# Exploring a minibinder for polyhydroxyalkanoic acid synthase

The target is polyhydroxyalkanoic acid synthase from Methylosinus.

Target sequence: MQKSIVVTVSHDLGVETARARVAAGLDQLRRDYVDKLAHSEVAWTENAADLKVGAFGHNMQARIDVLADSLRIEVWMPWILAALTGRIQSALADRAGQALRIDHRPKG

Starting binder sequence: SDADEAAREAFREAMEIAREIIREIRRERRRDDDDDDDDDEEEREIAVQLAIVLLILSFAISIVH

All structures and outcomes here are computed predictions, untested by experiment.

## I46N

Is the I46N variant predicted to bind the target more strongly? No, it appears comparable. With either hydrophobic isoleucine or polar asparagine at this spot in its second helix, the binder cannot be placed reliably on the target. The starting design remains the parent sequence, the best so far and the basis for the next variant.

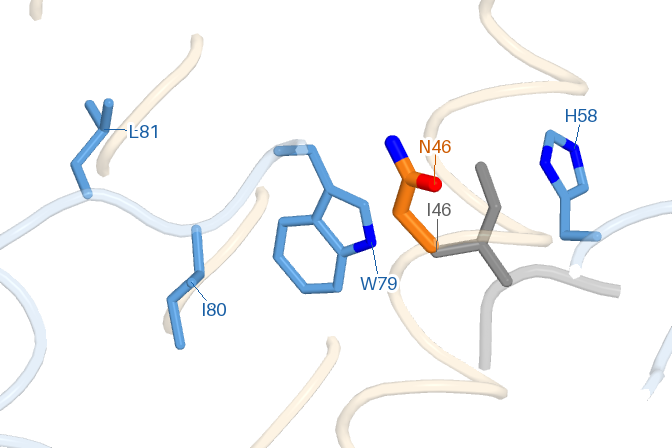
I46N with target H58, W79, I80 and L81, showing the old side chain in gray, the new one in orange and target residues in blue. Only one of the repeated predictions is pictured each time, with dashes for its possible hydrogen bonds; the text counts only contacts that most of the models share.

## L55S

Does L55S make the modelled association less stable? No, it becomes far more stable. The binder now settles into a defined position, with S55 of its second helix against target L29. Serine is much smaller than leucine, so the likely explanation is that it lets the helix sit close to the target. This variant becomes the parent sequence.

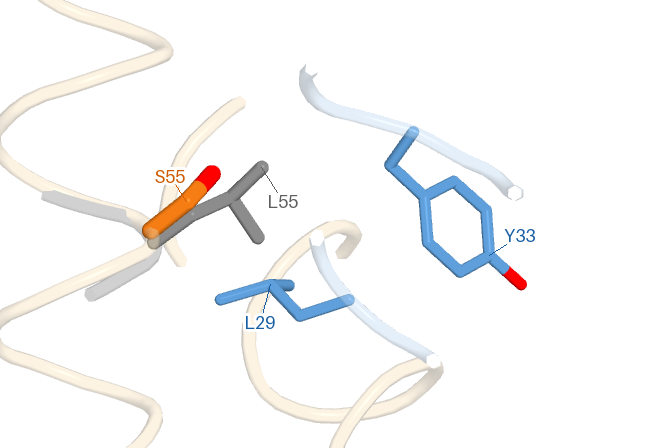
L55S with target L29 and Y33.

## D4S+E45W+S55Y+I61Q

Can you tell whether D4S+E45W+S55Y+I61Q damages the interface? Yes, predicted binding suffers badly, and the binder loses its defined position. In the parent sequence, binder D4 hydrogen-bonds to target Q28, while E45, S55 and I61 meet target F56, L29 and A96, respectively. Returning bulk to position 55 is a plausible cause, although the other mutations may contribute.

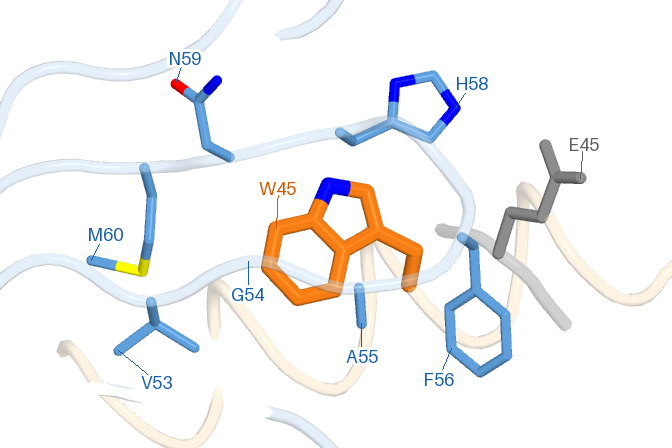
E45W with target A55, F56, H58 and M60.

## D2Y+F59D+I63E

Is D2Y+F59D+I63E predicted to bind more strongly? No, it appears to bind far more weakly, with no reliable placement. Binder D2 only grazes target R21 in the parent sequence, but F59 and I63 cover a largely hydrophobic patch that includes target V22, G25, L26 and L29. Burying carboxylates there would probably cost them their water with little in return.

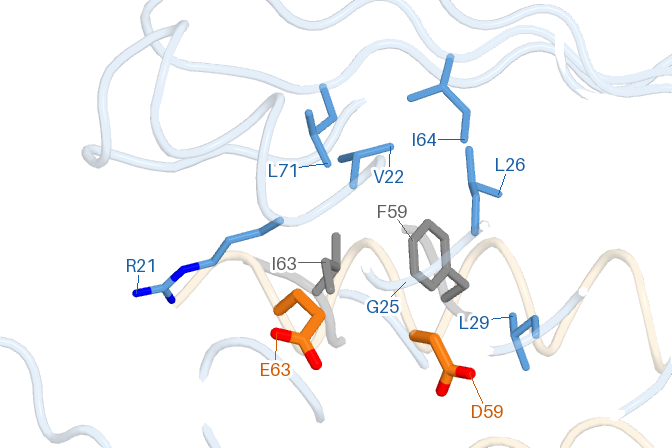
I63E and F59D with target R21, V22, G25, L26 and L29.

## I25V+I61R

Does I25V+I61R make the association less stable? Yes, it is predicted to be far less stable. Before the change, I25 in the binder's first helix touches target L84, and I61 in the second touches target A96. Valine shortens one side chain while arginine lengthens and charges the other, but no dependable complex remains to show which matters.

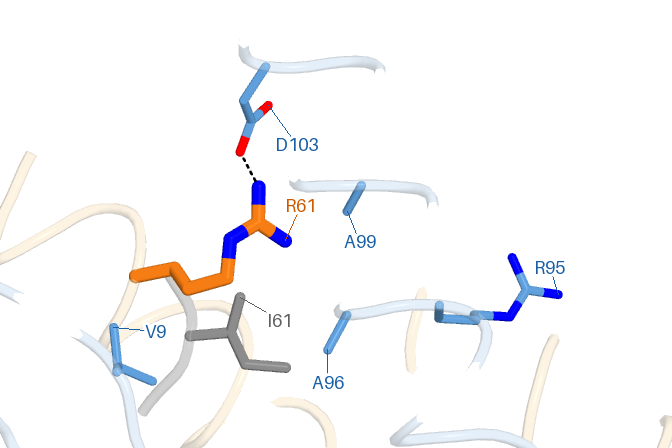
I61R with target V9, R95, A96 and D103.

## I56V+I63Y

Would you say that I56V+I63Y damages the interface? Yes, computed binding suffers greatly, and the binder's position becomes uncertain. In the parent sequence, I56 rests against target L51 and M60, while I63 lies against target R21 and V22 and makes a backbone hydrogen bond to that arginine. Valine may underfill the first site, or tyrosine may crowd the second.

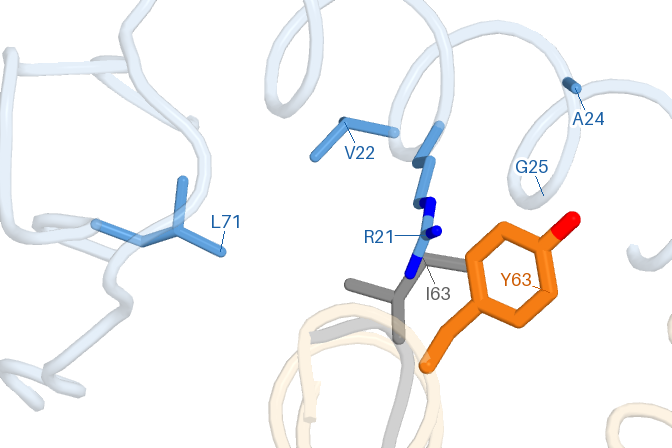
I63Y with target R21, V22, G25 and L71.

## E43L+H65Q

Is E43L+H65Q predicted to bind more strongly? Yes, it appears to, and both mutations are carried forward. Binder position 43 has no lasting target contact as either glutamate or leucine. At the binder's C-terminus, histidine brushes target V9, S10 and R21, and glutamine still brushes V9 and R21. These contacts do not explain the gain.

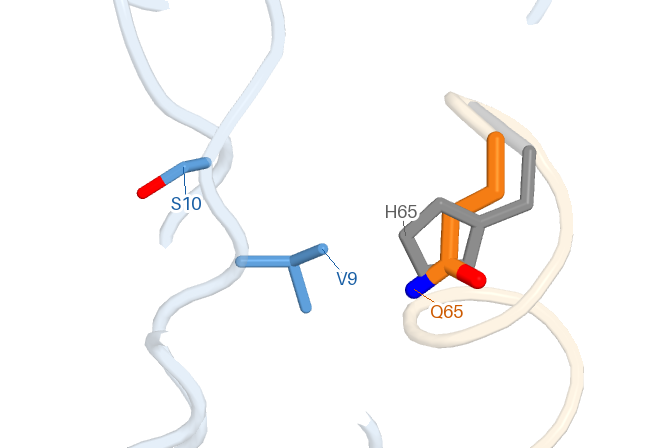
H65Q with target V9 and S10.

## E13A+L54I+F59L

Does E13A+L54I+F59L destabilize the association? No, the modelled association becomes more stable, and this is the new parent sequence. Binder position 13 gives up its salt bridge to target R95 but stays in contact. Binder position 54 shifts from target L92 to I88, and L59 keeps target G25 and L26 while releasing V22 and L29. The reshaped hydrophobic side chains may seat the second helix better, though no single mutation can be credited.

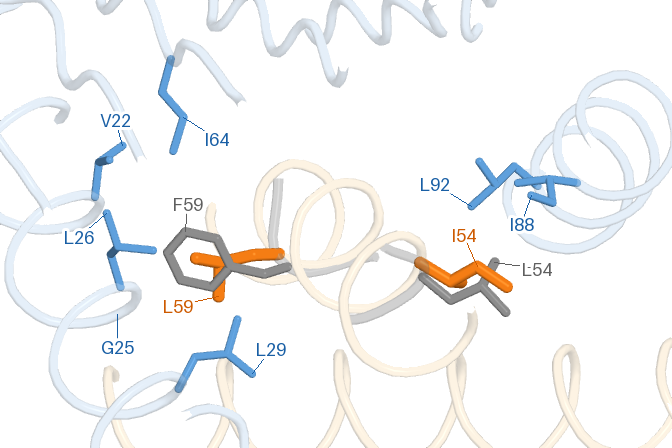
F59L and L54I with target G25, L26, I88 and L92.

## A3F+A7L+E45D

Can you tell whether A3F+A7L+E45D harms the interface? Yes, predicted binding falls sharply. Binder position 3 moves from target A24 to R21, position 7 trades target L29 for G25, and D45 retains target F56. Both alanines face a target helix, so larger replacements may push the binder's first helix out of place. That would fit the loss of contact between binder F11 and target L37.

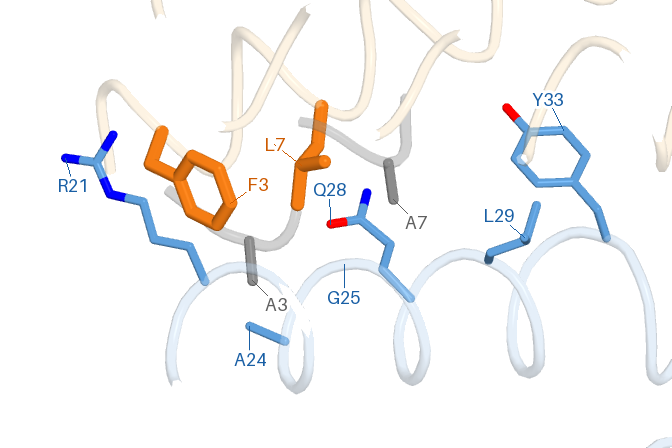
A7L and A3F with target R21, A24, G25, Q28 and L29.

## E9R+L57I+I63L

Is E9R+L57I+I63L expected to bind more strongly? No, it appears comparable, and the parent sequence stays. Binder position 9 loses its salt bridge to target R95, but binder E16 forms one instead. Binder I57 no longer reaches target I5, while L63 adds target G25 and a backbone hydrogen bond to target R21. The gains and losses may cancel.

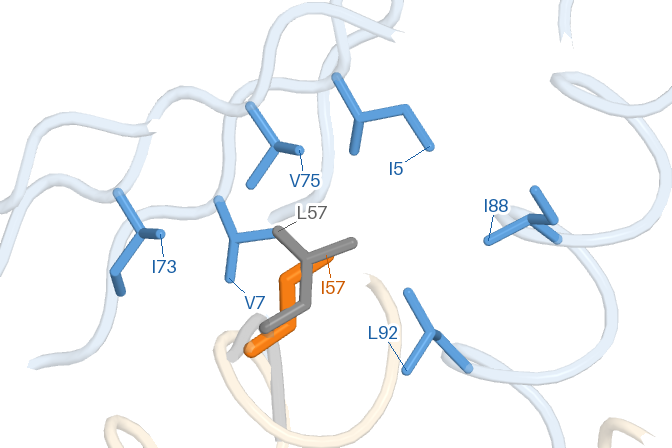
L57I with target I5, V7, V75 and L92.

## E45Q

Does E45Q make the association less stable? No, predicted stability is about the same. Glutamine keeps the contact with target F56 and adds a hydrogen bond to target H58. The negative charge therefore seems dispensable, and the new bond may simply replace one with water. The mutation is not kept.

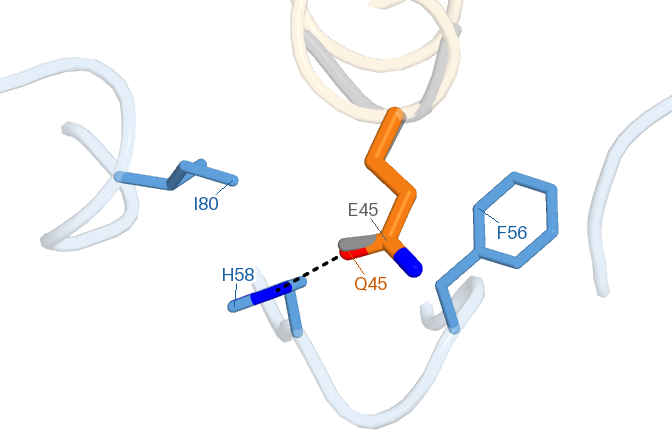
E45Q with target F56, H58 and I80.

## S58L+I63L

Would you expect S58L+I63L to damage the interface? No, modelled binding holds, though the parent sequence stays. Binder L58 lies against target L92, which serine only skims, and L63 again adds target G25 and a backbone hydrogen bond to target R21. Meanwhile, binder I21 and I54 lose target I88, which may offset the added packing.

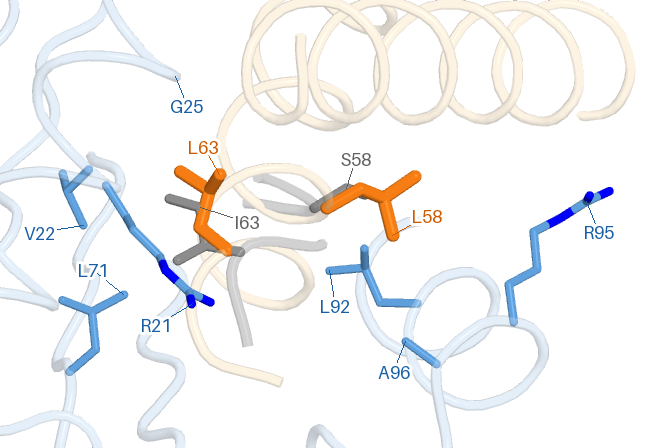
I63L and S58L with target R21, V22, G25, L92 and R95.

## F11I+E24L+Q49Y+I61V

Is F11I+E24L+Q49Y+I61V predicted to bind more strongly? No, it appears to bind much more weakly, and the binder shifts on the target. The smaller I11 loses target L37, and L24 cannot keep glutamate's salt bridge to target R87. Binder Y49 reaches target H58 and M60 but leaves L81, while position 61 moves from target R95 and A96 to L100. Any of these changes could contribute.

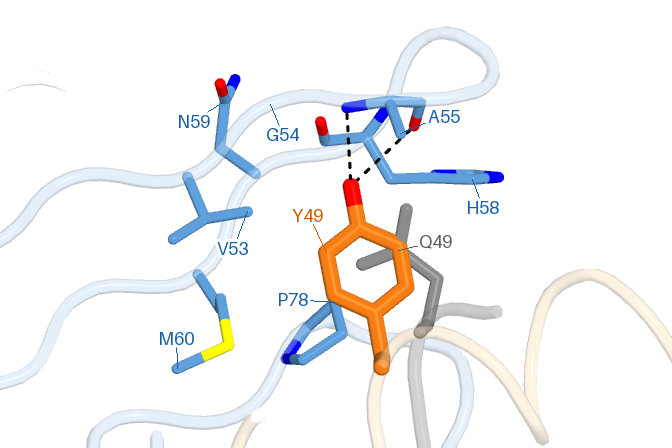
Q49Y with target A55, H58, M60 and P78.

## E9R+E28R+S55L+I63L

Does E9R+E28R+S55L+I63L make the association less stable? Yes, it is computed to be far less stable, with no settled arrangement. The arginines replace glutamates that pair with target R95 and R87, and leucine returns to the binder position facing target L29. Since E9R and I63L are tolerated in earlier combinations, suspicion falls on charge repulsion at 28 and crowding at 55.

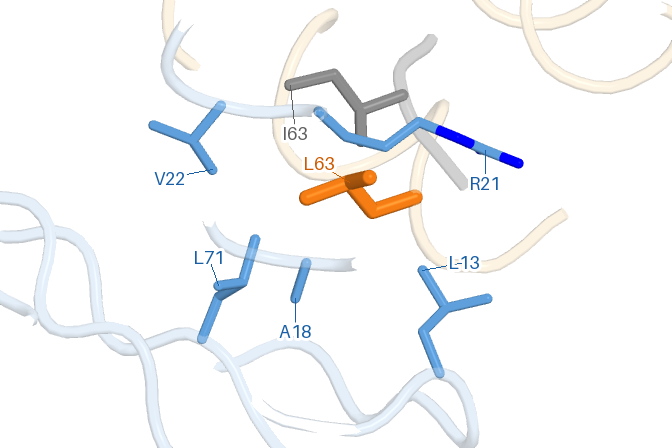
I63L with target L13, A18, R21, V22 and L71.

## D4P+A13E+Q49L+I61R

Can you tell whether D4P+A13E+Q49L+I61R damages the interface? No, predicted binding benefits, and all four mutations enter the parent sequence. Binder P4 keeps target Q28 while removing a negative charge near target D32. Binder L49 gives up a hydrogen bond to the backbone of target A55 and nestles among target F56, H58 and L81, a setting that plausibly suits leucine.

Binder E13 touches target R95, which gains salt bridges from binder E16 and E20, and binder R61 keeps target A96. The credit cannot be divided. I61R also belongs to the much poorer I25V+I61R variant, which shows how little a combination reveals about one member.

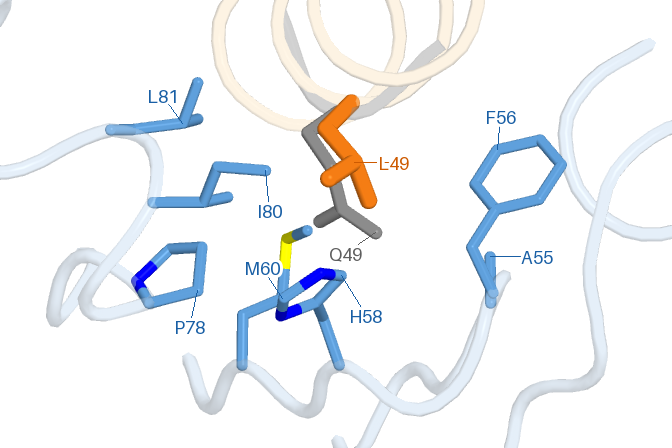
Q49L with target A55, F56, H58 and L81.

## D40E+I46M+A60L

Is D40E+I46M+A60L predicted to bind more strongly? No, it appears comparable and is set aside. Binder position 40 stays out of steady contact, while M46 reaches target L84 as well as I80. Binder L60 keeps target I73 and exchanges V9 for I64 and L71. However, binder V53 and I56 lose target V75, so the extra bulk seems only to redistribute packing.

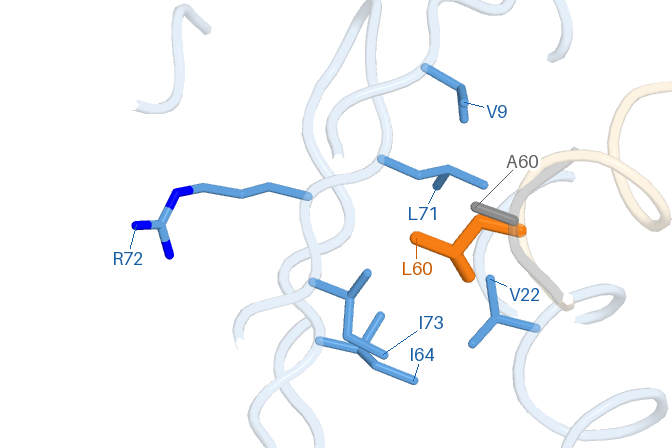
A60L with target V9, I64, L71 and I73.

## A60L

Does A60L alone make the association less stable? No, modelled stability is about the same, and the parent sequence is unchanged. Alanine touches target V9 and I73, whereas leucine touches target V22, I64 and I73. Binder V53 and I56 again lose target V75, and L57 loses target V7. Leucine apparently fits, but at its neighbors' expense.

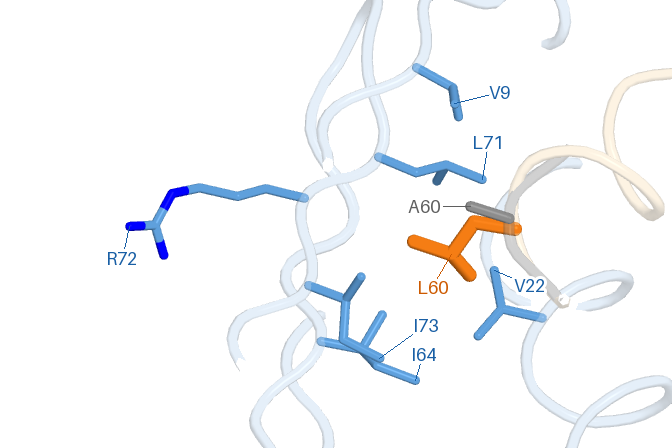
A60L with target V9, V22, I64 and I73.

## I25L+L49H

Would you say that I25L+L49H harms the interface? Yes, predicted binding suffers severely. Binder L25 only brushes target L84, where isoleucine makes firm contact. Binder H49 hydrogen-bonds to the backbone of target A55 and meets target M60, but loses target H58 and L81. Poorer hydrophobic packing at either position may outweigh the new bond.

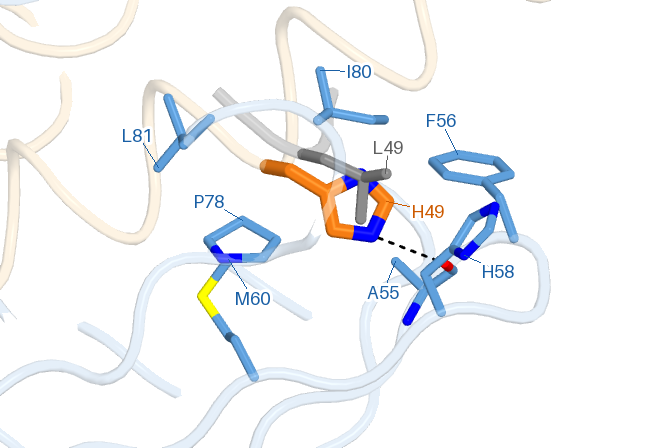
L49H with target A55, F56, H58, M60 and L81.

## D35S+I46M+I54L

Is D35S+I46M+I54L expected to bind more strongly? No, it appears to bind far more weakly. Binder position 35 lies in a loop without steady target contact, and M46 again adds target L84. Binder position 54 leaves target I88 and only grazes L92. Because I46M is tolerated in an earlier combination, I54L is the likeliest cause, although it is not isolated and earlier parent sequences do accommodate leucine there.

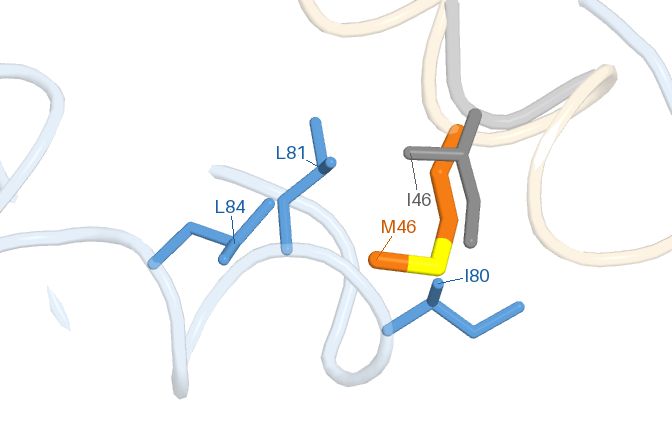
I46M with target I80, L81 and L84.

## What this target wants from a binder

The best design overall is the D4P+A13E+Q49L+I61R variant, predicted to bind far better than the start. Relative to the start it carries D4P+E43L+Q49L+L54I+L55S+F59L+I61R+H65Q, with position 13 back at glutamate.

Final binder sequence: SDAPEAAREAFREAMEIAREIIREIRRERRRDDDDDDDDDEELREIAVLLAIVISILSLARSIVQ

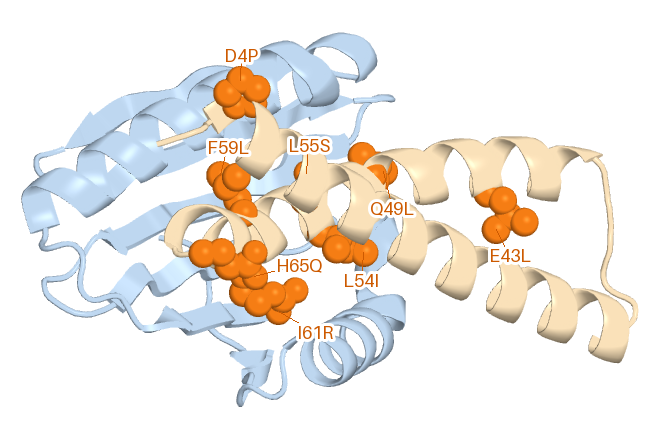
The final complex, with the target in pale blue, the binder in pale orange and side chains that differ from the start as orange spheres.

The predictions favor a largely aliphatic second helix as the core of the interface. Binder V48 and L49 meet target F56, while L50 and I54 meet target I88. Binder I52, V53, I56, L57, A60 and V64 lie against the target's strands, and L59 and I63 cover the target helix from R21 to L26. Within this hydrophobic stretch, position 55 appears to need a small side chain: serine facing target L29 is the only isolated change that gives a large predicted gain.

On the first helix, the predictions favor small residues at 3 and 7, phenylalanine at 11 against target L29, Y33 and L37, and isoleucines at 21 and 25 against target L84. An acidic edge complements the target's arginines, with binder E16 and E20 pairing with target R95, and binder E24 and E28 with target R87.

The predictions argue against bulk at binder positions 3, 7 and 55, acids at 59 and 63, loss of the glutamates facing target R87, and replacement of I25 or I54, though most of these warnings rest on combined mutations. Adding a hydrogen bond at 45 or a larger side chain at 58 or 60 brings no clear predicted benefit, so a new contact is best judged together with what it displaces.